# Mutating a minibinder against a plant serine hydrolase domain

The target was a serine hydrolase domain-containing protein from Pentapetalae.

Target sequence: MENQLQNKPRILCLHGFRTRAEILKKLVGKWPETVLGNLDLVFLDAPFPAQGKSDVEGLFDPPYYEWFQSNQDFTEYINFEECLAYIEDYMLKHGPFHGLLGFSQGAILAAALPGMQAQGVALTKFQDLMRRPRKPCSNSSRRFGVSLQEE

Starting minibinder sequence: SEEKKRRLRELNRRMRELEREWNRVSLEYLQALEDGDNEKPFEEYLEKMSALAEEFIELFREYMEIRRQ

Here is the predicted structure of the unmutated complex.
Amino acid sequence: MENQLQNKPRILCLHGFRTRAEILKKLVGKWPETVLGNLDLVFLDAPFPAQGKSDVEGLFDPPYYEWFQSNQDFTEYINFEECLAYIEDYMLKHGPFHGLLGFSQGAILAAALPGMQAQGVALTKFQDLMRRPRKPCSNSSRRFGVSLQEE
Amino acid sequence: SEEKKRRLRELNRRMRELEREWNRVSLEYLQALEDGDNEKPFEEYLEKMSALAEEFIELFREYMEIRRQ
């Protein structure tokens, strides 16, 4: 019988377009303690400086970072696969993670990572954060999908 | 091809709108905290954020599907 000691799930948090990890941490830090006390949250900055204005300008100070954006003709996303690889590499080096929590572009990246939907990628549905798991999350290292790395 | 490009522009515009709405909902939550009631505002915040995430992901999936055609 598995021991039901509840460890805090370790969740990698991905900020939105043209914001940064520190801003997301400040916003999430205002969540109820009953939620925050049950989570181990890690915040990651996107790898590219913002290439234009941020919607949070005037509310939060720069710098701002971005994950990806469409080109001018809307025929491709610039840096999308690079961001997936960046996140996968981070999770391999600093894991294990039990799930991802994404805001705006971060939600898209969380949903696109292979294997995450089976065990915890549904944390893009924030209501799942309120549910108590009956068992600790299983290892998550095998879910950072080899298939995305075939590029 | 021109119809595809118009749809991709529309989807991109909608996703940009959702990003702005995401920021607005986050600010609404911060305002509700100033009023001193954390539990009910947080449940409403989670519901709104979850709905935004689902819509954003579905728009992105359609965008990627059309782009690959």

All structures and effects on binding came from a model's predictions, and none was measured.

## Phe42 to Arg and Arg67 to Met

Both mutations lay in the binder's second helix, where Phe42 rested against the target's Trp31, Pro32 and Val35, and Arg67 against its Glu76. The mutant ranked far worse than the starting design, which remained the reference. The model could not place it reliably, so its contacts were unknown. A charge in the nonpolar patch around position 42 was a plausible cause, though the mutations were not tested separately.

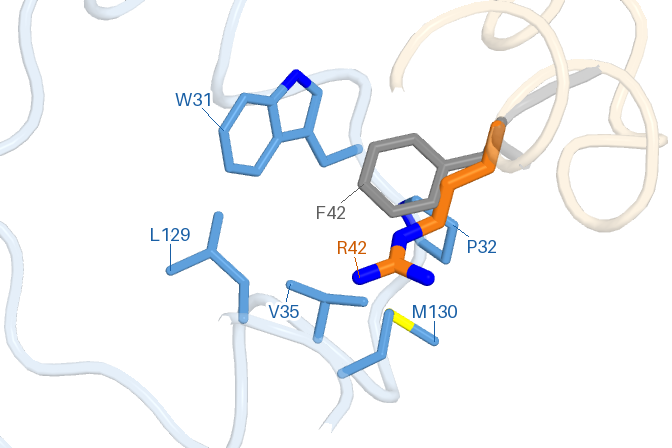
Phe42 to Arg, overlaid on the earlier pose, with the old side chain in gray, the new one in orange and target residues including Trp31, Pro32 and Val35 in blue. The close-ups each come from a single predicted structure, whose polar contacts are dashed; the description keeps to bonds found in a majority of the models.

## Arg20 to His, Phe56 to Met and Tyr63 to Thr

Arg20, in the binder's first helix, touched target Asp55. In the second, Phe56 met target Ser104 and Ile108, while Tyr63 lay against target Tyr77 and hydrogen-bonded to the backbone of Phe74. The combination ranked far better and became the reference. His20 added a hydrogen bond to Asp55, and Met56 and Thr63 preserved the packing at their sites. Binder Arg67 now bonded to the target backbone at Phe74 and Thr75. These new polar contacts may have driven the gain.

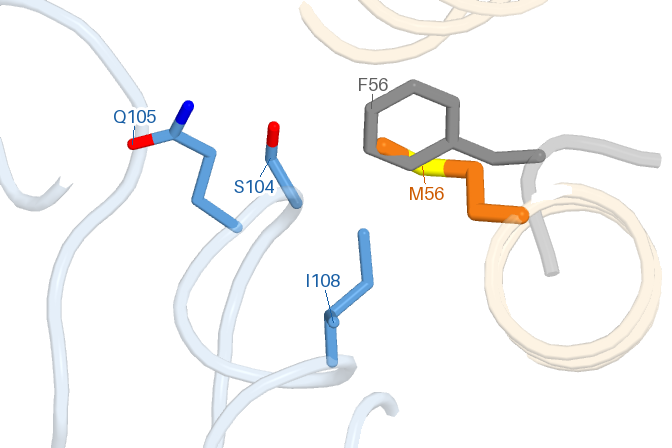
Phe56 to Met, beside target Ser104, Gln105 and Ile108.

## His20 to Arg and Thr63 to Tyr

This mutant reverted His20, which bonded to target Asp55, and Thr63, which touched target Tyr77. It was predicted to destabilize the complex greatly and was discarded. Arg20 only grazed Asp55, although Tyr63 found hydrogen bonds to the target backbone. Since Met56 was still present, the earlier gain apparently depended on His20, Thr63 or both.

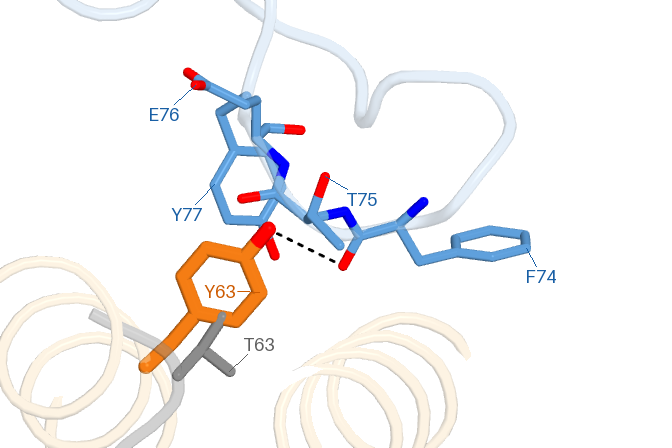
Thr63 to Tyr, with target Phe74, Thr75, Glu76 and Tyr77.

## Trp22 to Leu and Arg61 to Ser

Binder Trp22 sat against target Phe103 and Ser104, whereas Arg61 hardly reached target Ala111 and Gln149. The ranking was essentially unchanged, and the reference stood. In a shifted pose, Leu22 kept both partners and Ser61 had no lasting contact, suggesting that position 22 did not require a large aromatic ring.

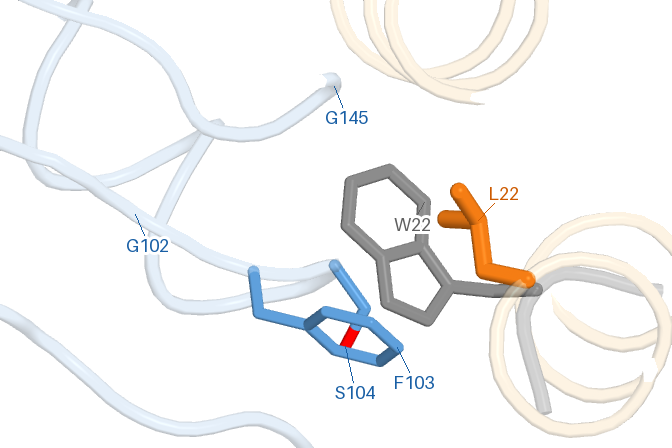
Trp22 to Leu, near target Phe103 and Ser104.

## Arg9 to Tyr and Phe60 to Leu

On the binder, Arg9 touched target Phe74, and Phe60 nestled among target Tyr77, Phe80 and Ile108. Replacing the two was expected to reduce affinity, so neither mutation was kept. The new side chains had the same partners, leaving the loss without a clear explanation. Leucine may have filled the largely aromatic pocket less well, or the charge of Arg9 may have mattered.

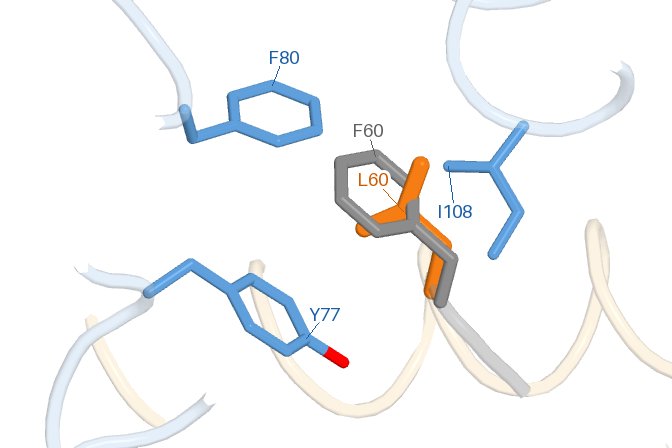
Phe60 to Leu, among target Tyr77, Phe80 and Ile108.

## Trp22 to Gln, Tyr45 to Met and Arg67 to Lys

Binder Trp22 contacted target Phe103 and Ser104, and Tyr45 met target Trp31 and Phe144. Arg67 lay along the target loop from Phe74 to Tyr77, bonding to its backbone. By the model, the mutant was about as likely to bind as the reference, which was retained. Gln22 bonded to the Ser104 backbone, but Met45 kept only Trp31 and Lys67 lost the loop hydrogen bonds. Gains and losses may have cancelled.

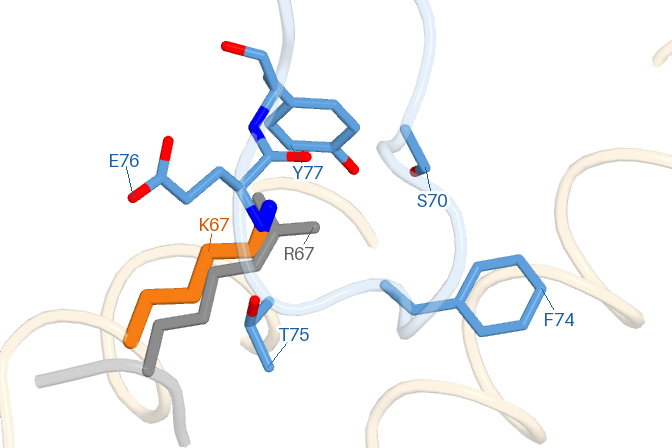
Arg67 to Lys, alongside target Phe74 through Tyr77.

## Met56 to Gln, Glu58 to Arg and Arg67 to Ala

In the binder's second helix, Met56 touched target Ser104 and Ile108, Glu58 had no regular partner, and Arg67 bonded to target Phe74 and Thr75. Predicted affinity hardly moved, and the mutations were dropped. Gln56 added a hydrogen bond to Ser104, Arg58 stayed free, and Ala67 touched only Thr75. Either the Arg67 bonds contributed little or the new bond compensated.

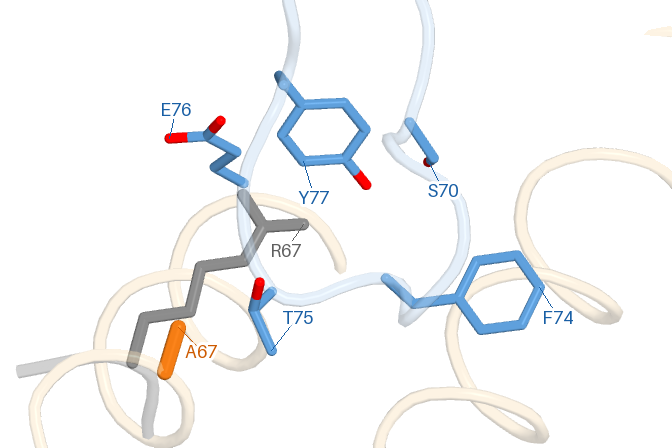
Arg67 to Ala, with target Ser70 and Phe74 through Tyr77.

## Tyr45 to Phe and Ala53 to Leu

Binder Tyr45 leaned on target Trp31 and Phe144, while Ala53 just brushed target Ala107 and Gly145. This pair ranked level with the reference and was not adopted. Phe45 retained Trp31, and the longer Leu53 reached target Val121. Nearby, however, binder Met56 and Ile57 lost packing contacts, so the extra bulk seemed to trade one contact for others.

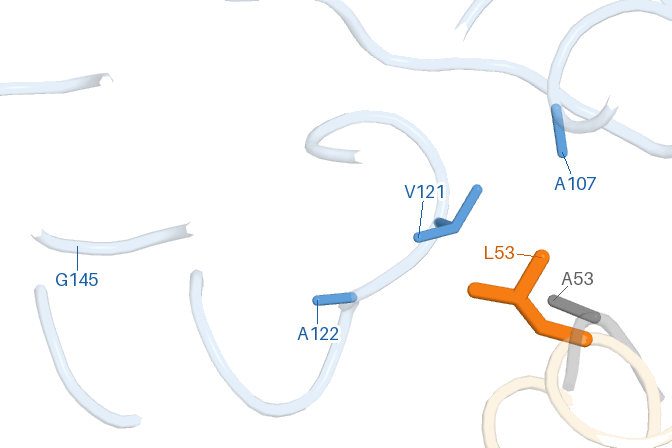
Ala53 to Leu, near target Ala107, Val121 and Gly145.

## Asn12 to Gln and Leu33 to Glu

In the binder's first helix, Asn12 hydrogen-bonded to target Ser70 and touched Phe74, and Leu33 lay against target Lys30. The mutations were predicted to leave the complex about as stable, and the reference stayed. Gln12 preserved both interactions, probably because it offered the same amide group. Glu33 still touched Lys30, but the opposite charges formed no evident salt bridge.

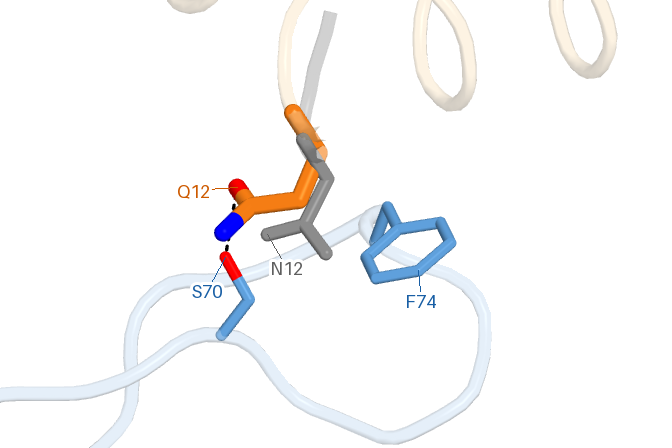
Asn12 to Gln, beside target Ser70 and Phe74.

## Glu19 to Asp and Thr63 to Phe

Binder Glu19 rested on target Phe17, and Thr63 on target Tyr77. Together the mutations were expected to enhance affinity, and this mutant became the reference. The shorter Asp19 kept Phe17 and gained a hydrogen bond to target Ser104, while Phe63 spread across target Thr75, Glu76 and Tyr77. The pose shifted, bringing binder Lys5 and Arg9 onto Thr75 and letting Arg9 bond to the backbone of target Asp73. Either mutation could have promoted this fit.

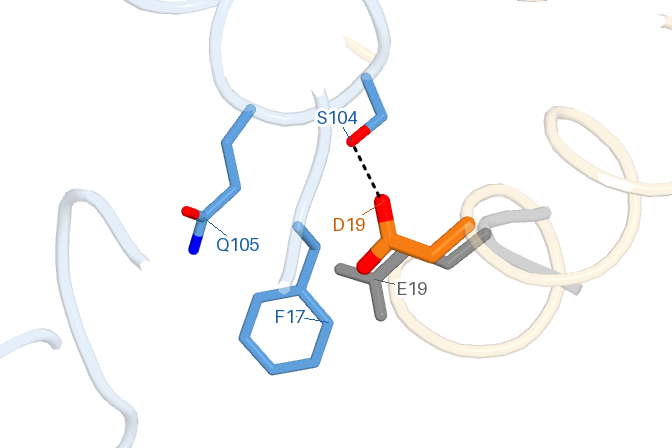
Glu19 to Asp, with target Phe17, Ser104 and Gln105.

## Leu27 to Asp, Asn38 to Phe and Ser50 to Val

The binder's Leu27 touched target Leu59, its Ser50 touched target Val146, and its Asn38 made no consistent contact. The model judged the mutant far less likely to bind, and it was rejected. No dependable arrangement of the complex emerged. Placing a carboxylate against nonpolar Leu59 was a likely liability, but the other mutations could also have contributed.

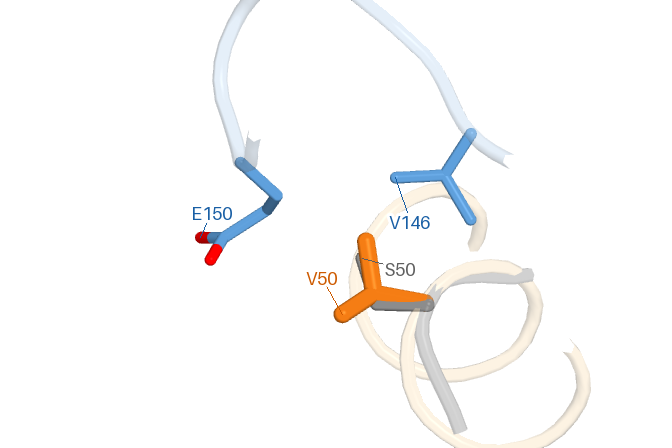
Ser50 to Val, overlaid on the earlier pose near target Val146 and Glu150.

## Leu30 to Arg and Glu39 to Val

Binder Leu30 lay against the target's Leu27 and Lys30, while Glu39 had no stable partner. The mutant ranked much like the reference and did not replace it. Arg30 touched the target's Leu27 and Phe60, and Val39 remained unengaged. The nonpolar stem of arginine may have stood in for leucine.

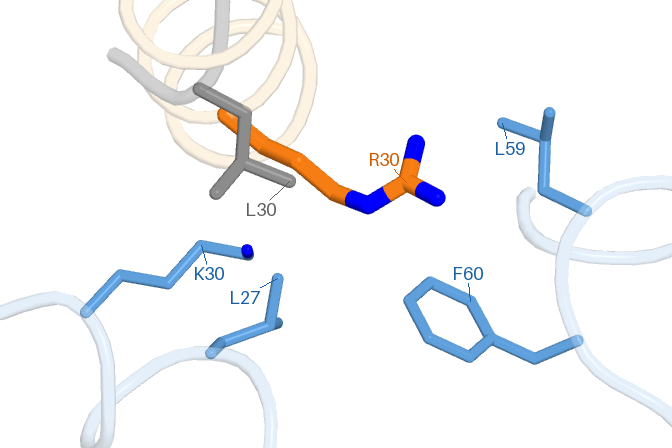
Leu30 to Arg, among target Leu27, Lys30, Leu59 and Phe60.

## Asp19 to Ser and Phe63 to Met

Binder Asp19 touched target Phe17 and bonded to Ser104, and Phe63 covered target Thr75 through Tyr77. A large drop in affinity was predicted, so the reference held. Ser19 scarcely reached Ser104, and Met63 only skimmed Tyr77. As the pose moved, binder Arg9 and Asn12 lost their hydrogen bonds to target Asp73 and Ser70, respectively. One or both of the replaced residues probably helped to seat the whole binder.

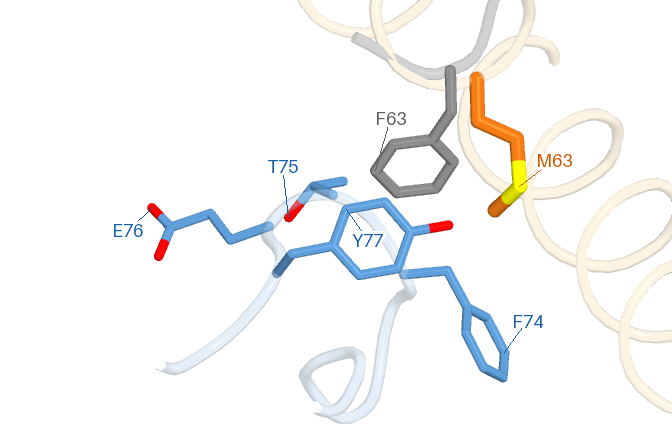
Phe63 to Met, next to target Phe74 through Tyr77.

## Leu30 to Met and Leu46 to Gln

Binder Leu30 contacted the target's Leu27 and Lys30, whereas Leu46 had no persistent contact in this reference. The pair was predicted to be roughly neutral and was set aside. Met30 kept its partners and added target Phe60, Gln46 bonded to the backbone of target Leu123 and Thr124, and binder Glu34 formed a salt bridge with Lys30. Why these additions brought no benefit was unclear.

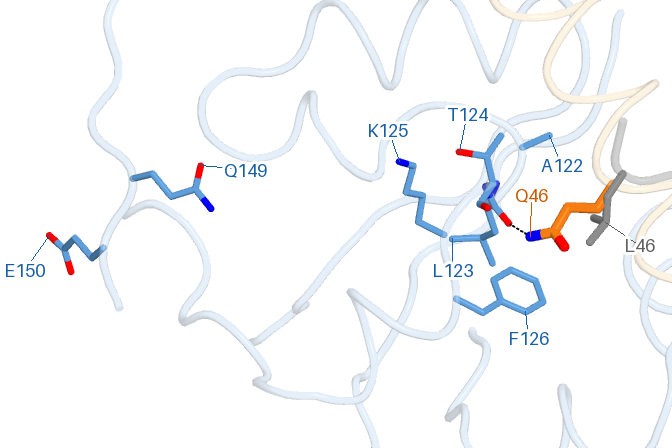
Leu46 to Gln, near target Leu123, Thr124 and Phe126.

## Tyr29 to Asp, Phe42 to Tyr and Met56 to Ile

Binder Tyr29 lightly touched target Lys30 through Pro32, Phe42 sat on target Trp31, Pro32 and Val35, and Met56 met target Ser104 and Ile108. The mutant ranked worse and was not carried forward. Asp29 lost contact, Tyr42 no longer reached Val35, and Ile56 kept only Ile108. Greater polarity near the Trp31 patch may have cost packing, although the branched isoleucine could share the blame.

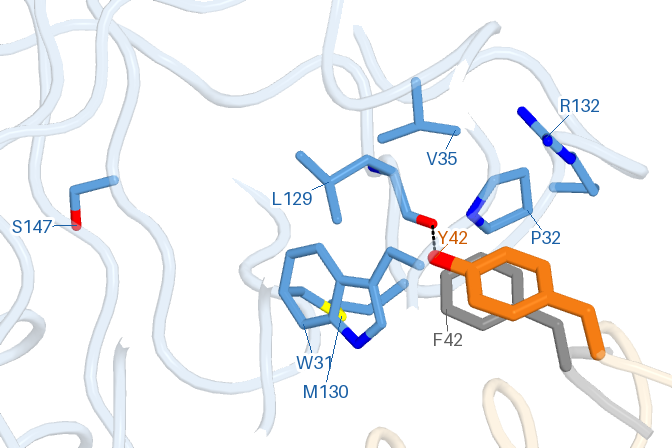
Phe42 to Tyr, beside target Trp31, Pro32 and Val35.

## Trp22 to Gln and Leu46 to Lys

Binder Trp22 lay on target Phe103 and Ser104, while Leu46 lacked a steady partner. These mutations were predicted to stabilize the complex, making this mutant the reference. Gln22 gave up Phe103 but hydrogen-bonded to the Ser104 backbone, Lys46 grazed target Leu123, Phe126 and Gln127, and binder Ile57 gained target Ile108. Gln22 had made the same bond in an earlier, neutral mutant, so the gain may have depended on Lys46 or on the other differences between those designs.

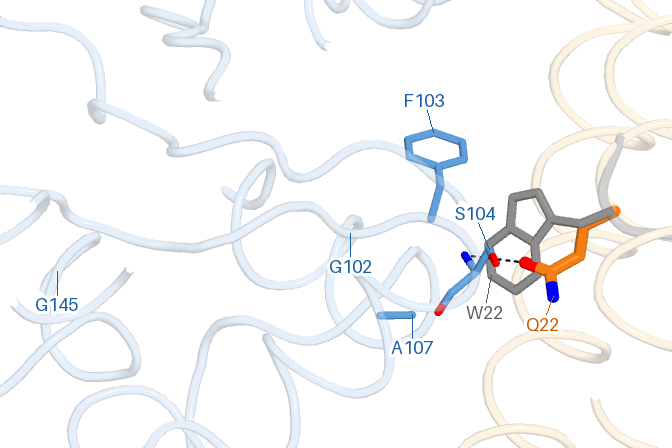
Trp22 to Gln, with target Phe103, Ser104 and Ala107.

## Asn12 to Leu, Asp19 to Glu and Tyr29 to Glu

All three binder residues made hydrogen bonds: Asn12 to target Ser70 and Tyr77, Asp19 to target Ser104, and Tyr29 to the backbone of target Lys30. The mutant ranked far worse, leaving the reference in place. In an altered pose, Leu12 and Glu19 made only packing contacts, and Glu29 no longer engaged the target. Losing these bonds together probably explained the decline.

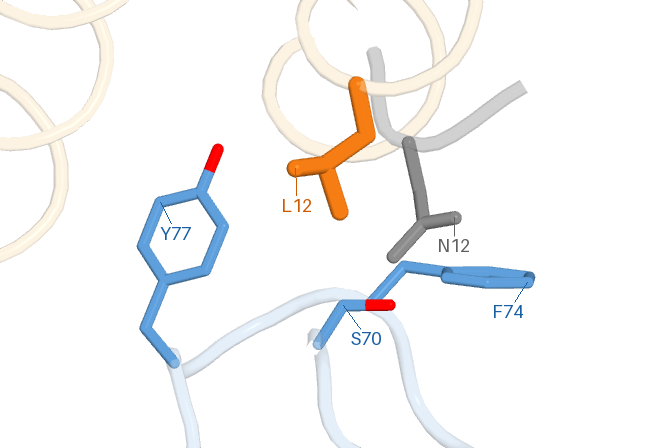
Asn12 to Leu, among target Ser70, Phe74 and Tyr77.

## The best design and what the target favored

The best design carried Glu19 to Asp, Arg20 to His, Trp22 to Gln, Leu46 to Lys, Phe56 to Met and Tyr63 to Phe. It ranked far better than the start, and its interface was predicted with confidence.

Final sequence: SEEKKRRLRELNRRMRELDHEQNRVSLEYLQALEDGDNEKPFEEYKEKMSALAEEMIELFREFMEIRRQ

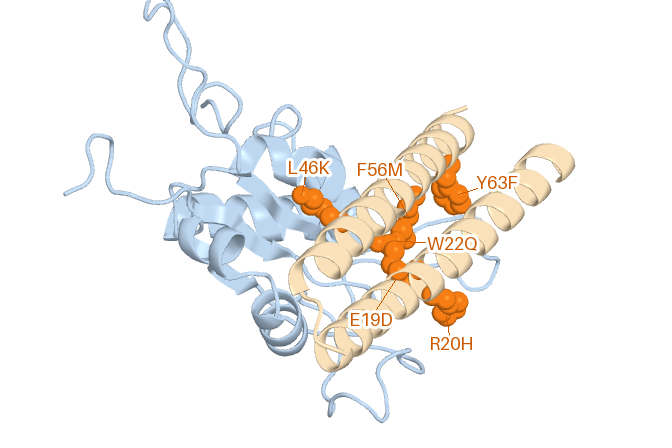
The final complex, with the target in pale blue, the binder in pale orange and side chains that differ from the start as orange spheres.

Along the binder's first helix, the predictions favored compact hydrogen-bonding side chains: Asn12 for target Ser70 and Tyr77, Asp19 for target Ser104, and His20 for target Asp55. Asp19 was accommodated despite the like charge of Asp55 nearby. Binder Gln22 also bonded to Ser104, though its position tolerated nonpolar residues, and Arg9 paired with target Asp73.

Along the second helix, they favored phenylalanine at position 42 against target Trp31, Pro32 and Val35, at 60 among target Phe68, Tyr77, Phe80 and Ile108, and at 63 across target Thr75 through Tyr77. Binder positions 30, 33, 45, 46 and 67 appeared more permissive.

The predictions disfavored mutants that put a charge at binder position 27, 29 or 42, removed the ring of Phe60 or Phe63, or gave up the hydrogen bonds at 12, 19 or 20. Because every mutant combined mutations, these preferences remained inferences about the individual positions.